The starting design is a 66-residue minibinder that lays its third helix against a GFA family protein from Rhodospirillales.

Target: MPSAADDPPGYPEVTGHCLCRKVRYRATAAPIWVAYCHCPSCRRATGSVIAPYAGYRPQDLVFEGEAPVRYASSPDAIRQFCGTCGTPISYESPRWPDQIHLLLGSAEHLEDLKPQGHAYCEYQVPWFEVADNLPRGHGSP

Starting binder: NELERRIRAIFEAAVAEFAGQVPGERVAEFRRRAAEMFRELPPPDSPGEARFLIRVHLNAIKEELR

Modelled complex:
Amino acid sequence: MPSAADDPPGYPEVTGHCLCRKVRYRATAAPIWVAYCHCPSCRRATGSVIAPYAGYRPQDLVFEGEAPVRYASSPDAIRQFCGTCGTPISYESPRWPDQIHLLLGSAEHLEDLKPQGHAYCEYQVPWFEVADNLPRGHGSP
Amino acid sequence: NELERRIRAIFEAAVAEFAGQVPGERVAEFRRRAAEMFRELPPPDSPGEARFLIRVHLNAIKEELR
């Protein structure tokens, strides 16, 4: 049985949608982690110089409305986005077989999804800085 | 408990992996900083969170000692 509805959730309640609202989702548990990615593939996939993600178990992220389009950008990457408006939604990889990585740009109520670190900092754009004291490293942690 | 045992195993495996990525004369310092980090880490809620937190911090320590 799920947790009783009479207690407040012990996790950030995340919902989100694409720009046109056809792809919608909600989280049913806390994310495993939250982090920034600086890699070139994430830049191209999002159109932004930095990509914040939350990692979820796939069963903890419930998609509603239209299914996102799946694009296999490499053997190691499947990306999902809205087929109507193009909003990027998520990333999956065989390197993380029990995870779906949600792009936070489409999410609501983000104030409690604080990043815990930065990945692929060897590719960070030199004129772009994030003011924090979080751990930073090359490649994936 | 089971989670604590799992987290310690994750830490030991990750330390061994990242220690191989620093210069040999700096491995002792890497291990000292790794142990300090692990003692100060707030208890993770799951093995997945533990793996991420441990590895993101070890990756940062490795970069400081390369």

Binder Phe52 rests against target Trp33, Ala35 and Pro141, with Leu53 beside target Gln116. Binder Arg55, Val56, His57, Asn59, Ala60 and Glu63 follow the target loop from Pro135 to Pro141. All structures and changes in binding here come from calculation, not experiment. Substitutions are always in the binder, and the template is the best design so far.

## Variant 1

Problem: What do Phe11Tyr and Asp45Arg do together?

Solution: Predicted affinity is far lower, with no reliable placement of the binder. Neither Phe11 in helix 1 nor Asp45 in a loop has a steady target contact, so contacts do not explain this.

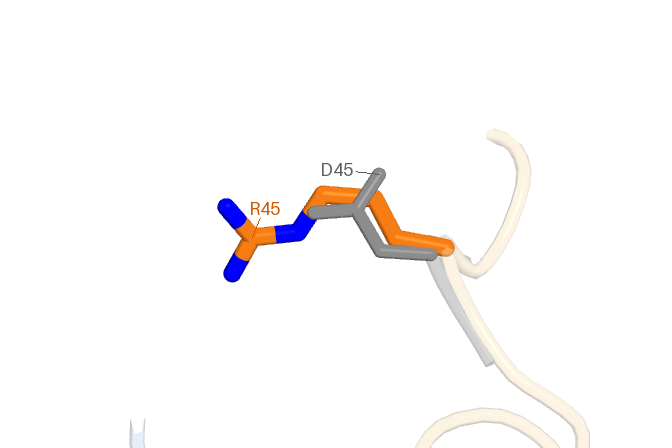
Asp45Arg overlaid on the template pose, with old side chains gray, new ones orange and target residues blue, though none is near enough to appear. These views use one predicted model apiece and draw its polar contacts as dashes; the text follows the consensus of the predictions, so the two can differ.

## Variant 2

Problem: How do Glu49Thr and His57Glu fare?

Solution: The calculation strongly disfavors them and leaves the pose uncertain. Glu49 grazes target Ile32 and Gln116, while His57 lies against target Pro135. A carboxylate may suit that proline less than a flat ring does.

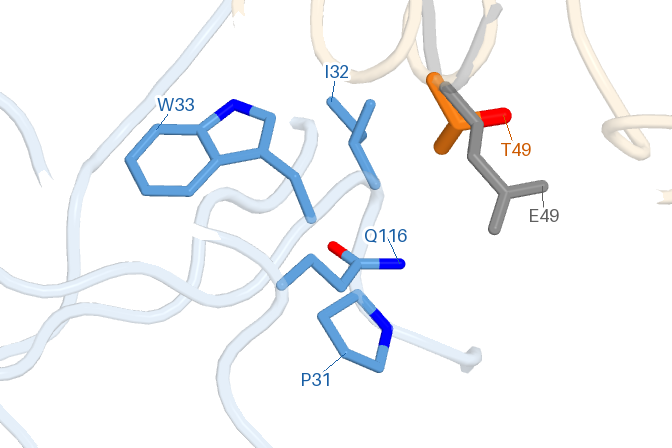
Glu49Thr overlaid on the template pose, with target Pro31, Ile32, Trp33 and Gln116.

## Variant 3

Problem: What follows from Phe52Leu with Glu63Thr?

Solution: By the model, binding is much less likely, and no dependable pose emerges. Leucine may cover target Trp33, Ala35 and Pro141 less fully than phenylalanine, and threonine may fall short of target Gly137 and His138.

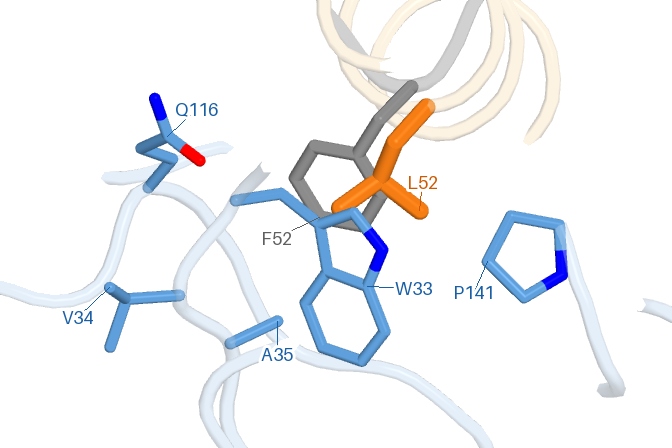
Phe52Leu with target Trp33, Ala35 and Pro141.

## Variant 4

Problem: How does Ala60Ser with Glu63Asp compare?

Solution: It comes out behind in the prediction, in a different pose. Ser60 loses alanine's contact with target Pro135. Asp63 forms a salt bridge with target Arg95 instead of meeting Gly137 and His138, which apparently does not compensate.

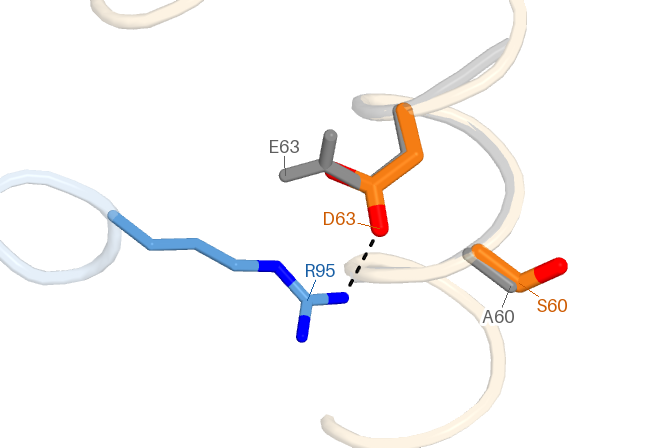
Glu63Asp and Ala60Ser with target Arg95, the old binder overlaid on the new pose.

## Variant 5

Problem: What is the effect of Glu49Pro and Lys62Pro?

Solution: They are expected to reduce affinity sharply, and the placement is unreliable. Glu49 only brushes target Ile32 and Gln116, as Lys62 does His138. Proline lacks a backbone amide hydrogen, so it may disrupt helix 3, particularly at position 62.

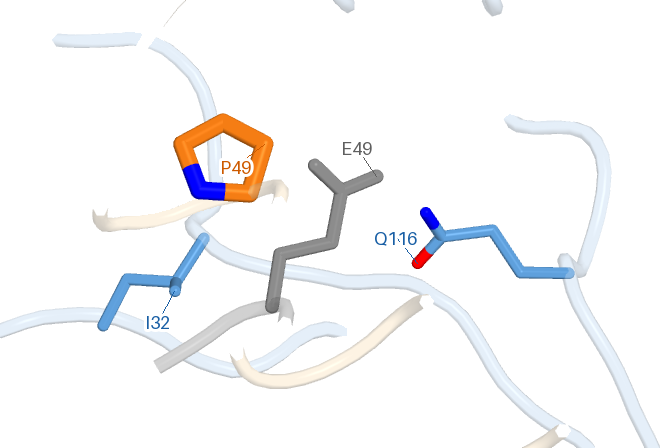
Glu49Pro with target Ile32 and Gln116.

## Variant 6

Problem: What happens with Gly20Arg and Asp45Arg?

Solution: The variant comes out ahead in the prediction and becomes the template. Position 20 in helix 1 stays off the interface. Unlike aspartate, the longer Arg45 just reaches target Gly10 and Tyr11, and binder Ala60 gains contact with target Arg136. That reach may help, but Asp45Arg also appears in variant 1 and cannot take sole credit.

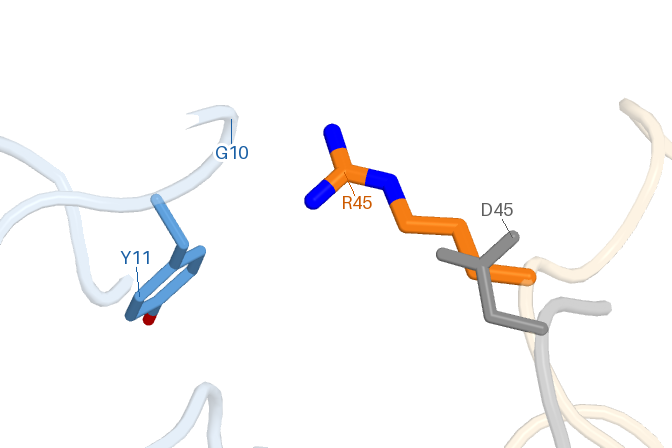
Asp45Arg with target Gly10 and Tyr11.

## Variant 7

Problem: How do Glu49Phe and Phe52Ile affect the new template?

Solution: Predicted affinity falls steeply, with no settled pose. Glu49 now hydrogen-bonds to target Gln116, which a phenylalanine side chain cannot do. Branched isoleucine may also fit poorly against target Trp33.

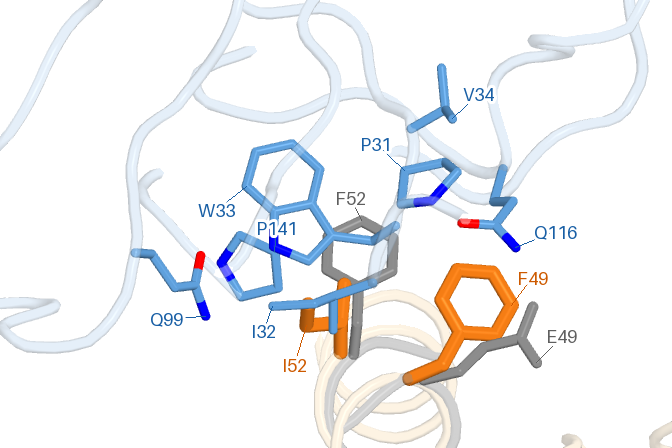
Phe52Ile and Glu49Phe overlaid on the template pose, with target Ile32, Trp33, Gln116 and Pro141.

## Variant 8

Problem: What do Phe11Tyr and Ala50Gly bring?

Solution: The calculation favors the pair, and both are carried forward. Neither position, in helices 1 and 3 respectively, holds a target contact before or after, so any benefit is presumably indirect. The template now includes both substitutions from variant 1, suggesting that their effect depends on context.

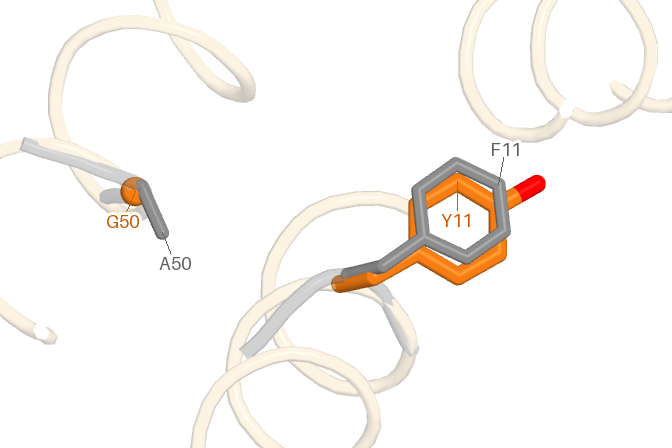
Phe11Tyr and Ala50Gly, with no target residue near enough to draw.

## Variant 9

Problem: How does Arg45Val with Arg55Trp perform?

Solution: It trails far behind in the prediction, and its placement is doubtful. In the template, Arg45 lies against target Tyr11 and hydrogen-bonds to it, while Arg55 does likewise with target Pro141, bonding to its backbone. Valine cannot donate such a bond, and rigid tryptophan may be unable to reach its partner.

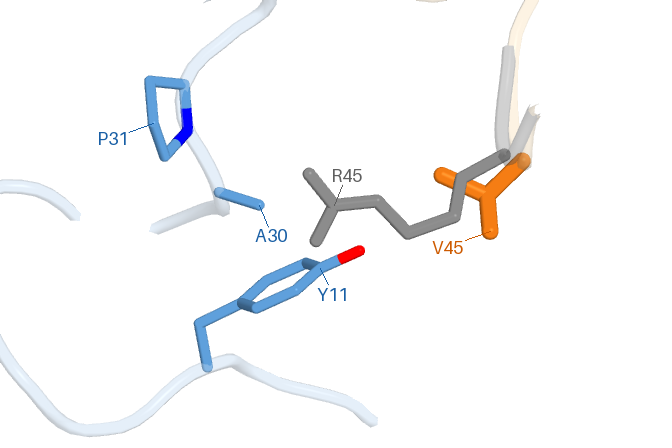
Arg45Val overlaid on the template pose, with target Tyr11, Ala30 and Pro31.

## Variant 10

Problem: What comes of His57Leu and Ala60Gln?

Solution: The model finds binding far less likely and offers no trustworthy pose. Both original residues touch target Pro135, and Ala60 also meets Arg136. Glutamine may crowd this loop, while leucine gives up histidine's ring.

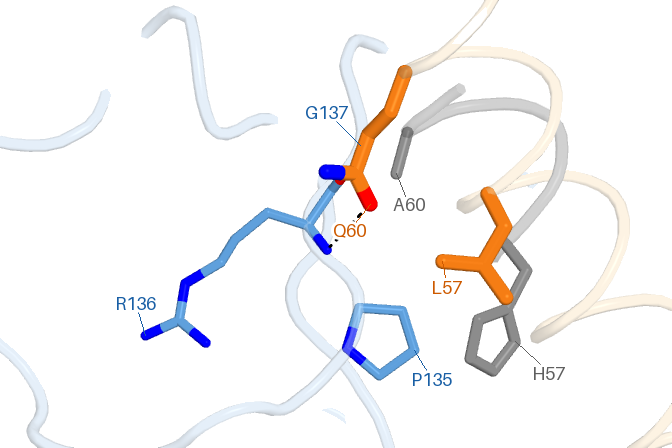
Ala60Gln and His57Leu with target Pro135, Arg136 and Gly137.

## Variant 11

Problem: What happens with Arg45Met and Phe52Met?

Solution: A large drop in affinity is expected, and the pose is unresolved. Methionine is long and hydrophobic, but offers neither arginine's hydrogen-bond donors for target Tyr11 nor an aromatic face for target Trp33. Either loss could matter.

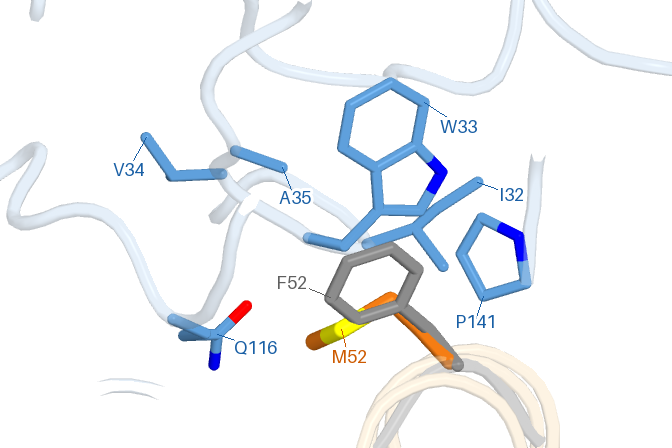
Phe52Met overlaid on the template pose, with target Trp33, Ala35 and Pro141.

## Variant 12

Problem: How do Phe52Thr and Ala60Tyr compare?

Solution: They are heavily disfavored by the calculation, which cannot place the binder reliably. Small, polar threonine probably leaves target Trp33, Ala35 and Pro141 exposed, while tyrosine may be too bulky beside target Pro135 and Arg136.

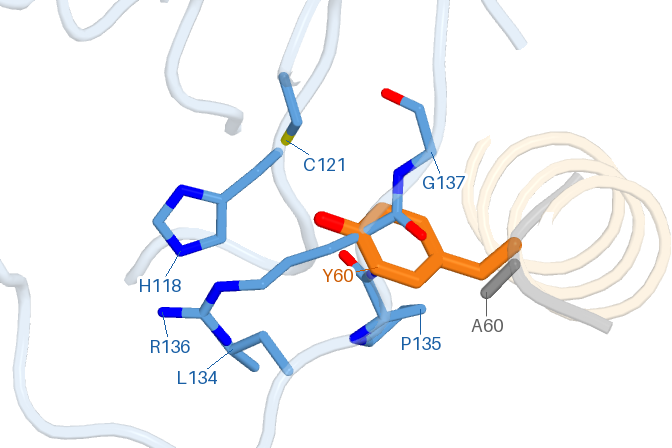
Ala60Tyr overlaid on the template pose, with target His118, Pro135, Arg136 and Gly137.

## Variant 13

Problem: What do Arg45Phe and Val56Ala change?

Solution: Predicted affinity is much lower. Phe45 loses arginine's hold on target Tyr11. Ala56 keeps target Pro135 and Pro141 but no longer reaches Gly117. Binder Phe52 gains contact with target Gln116, apparently too little to offset these losses.

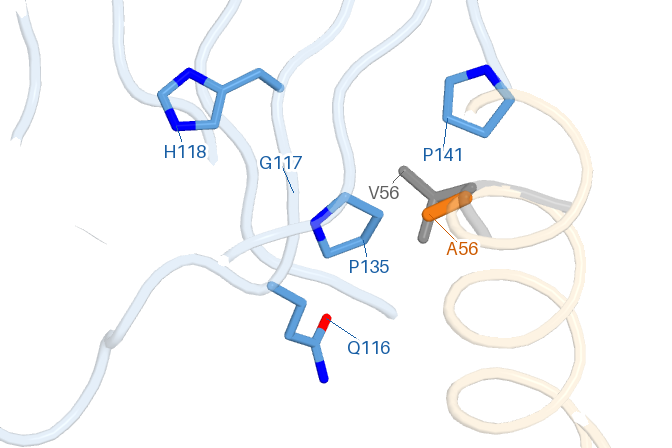
Val56Ala with target Gly117, Pro135 and Pro141.

## Variant 14

Problem: What results from Glu49Val with Arg55Phe?

Solution: The variant is far less likely to bind, by the model, and its pose is unclear. Neither hydrophobic replacement can supply the original side chain's hydrogen bond, to target Gln116 or to the backbone of target Pro141, which may explain the drop.

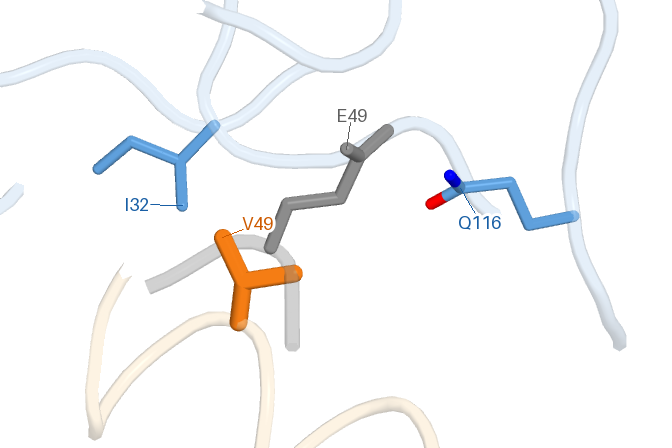
Glu49Val with target Ile32 and Gln116.

## Variant 15

Problem: How do Arg45Ser and Val56Leu fare?

Solution: They are expected to reduce affinity. Leu56 keeps valine's contacts with target Gly117, Pro135 and Pro141 and adds Gln116. However, the short Ser45 loses target Tyr11, and binder Glu49 loses its hydrogen bond to Gln116. These losses seem to outweigh the added contact.

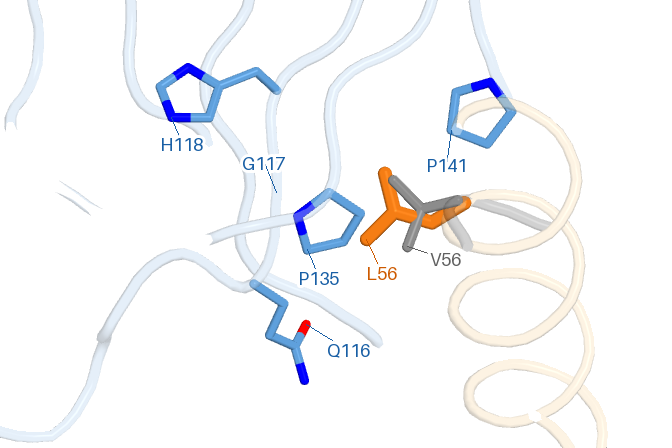
Val56Leu with target Gln116, Gly117, Pro135 and Pro141.

## Variant 16

Problem: What is the effect of Arg55Leu and Glu63Pro?

Solution: The prediction puts them far behind, and the pose shifts. Leu55 still touches target Pro141 but loses the hydrogen bond. Pro63 stays against target His138 without glutamate's hydrogen bond or its Gly137 contact. Binder Asn59 also loses its bond to the His138 backbone, perhaps because proline distorts the helix end.

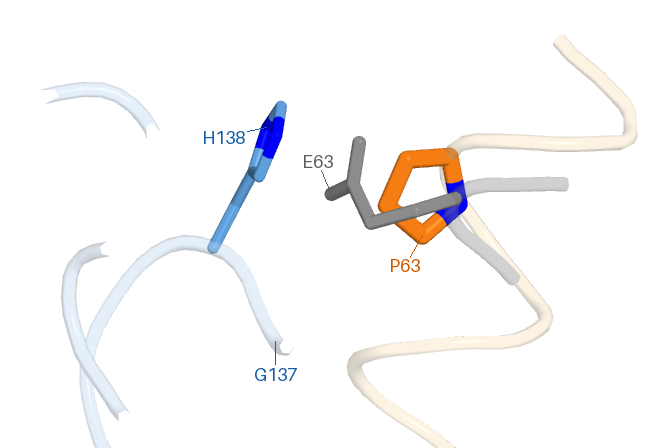
Glu63Pro with target Gly137 and His138.

## Variant 17

Problem: What follows from Leu53Gln and Glu63Arg?

Solution: Computed affinity is far lower, with no credible pose. Glutamine makes the surface against target Gln116 more polar, and arginine reverses the charge beside target His138, probably breaking glutamate's hydrogen bond.

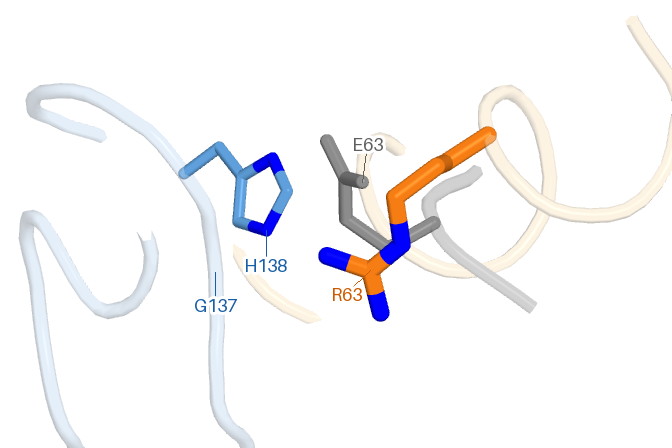
Glu63Arg with target Gly137 and His138.

## What the target wants

The best design is variant 8, carrying Phe11Tyr, Gly20Arg, Asp45Arg and Ala50Gly. It comes out far ahead of the start in the prediction, with a confidently modelled interface.

Final binder: NELERRIRAIYEAAVAEFARQVPGERVAEFRRRAAEMFRELPPPRSPGEGRFLIRVHLNAIKEELR

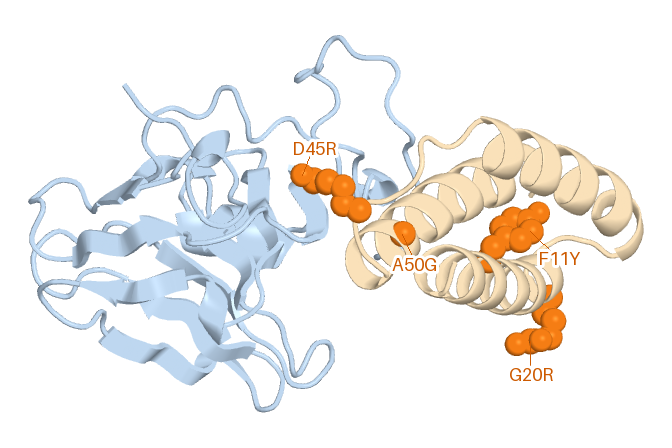
The final complex, with the target pale blue, the binder pale orange and side chains that differ from the start as orange spheres.

Because substitutions come in pairs, preferences at single positions are inferences. The predictions favor a nonpolar center on binder helix 3: aromatic Phe52 against target Trp33, Ala35 and Pro141, Leu53 beside Gln116, and medium-sized Val56 against Gly117 and the loop prolines. The binder's His57 ring and small Ala60 complete the contact with target Pro135.

Around this center, they favor polar side chains that reach hydrogen-bond partners: binder Arg45 to target Tyr11, Glu49 to Gln116, Arg55 to the Pro141 backbone, and Asn59 and Glu63 to His138. The calculations disfavor variants that trade these bonds for hydrophobic groups, remove the ring at position 52, enlarge position 60, shorten or reverse the charge of Glu63, or put proline into helix 3.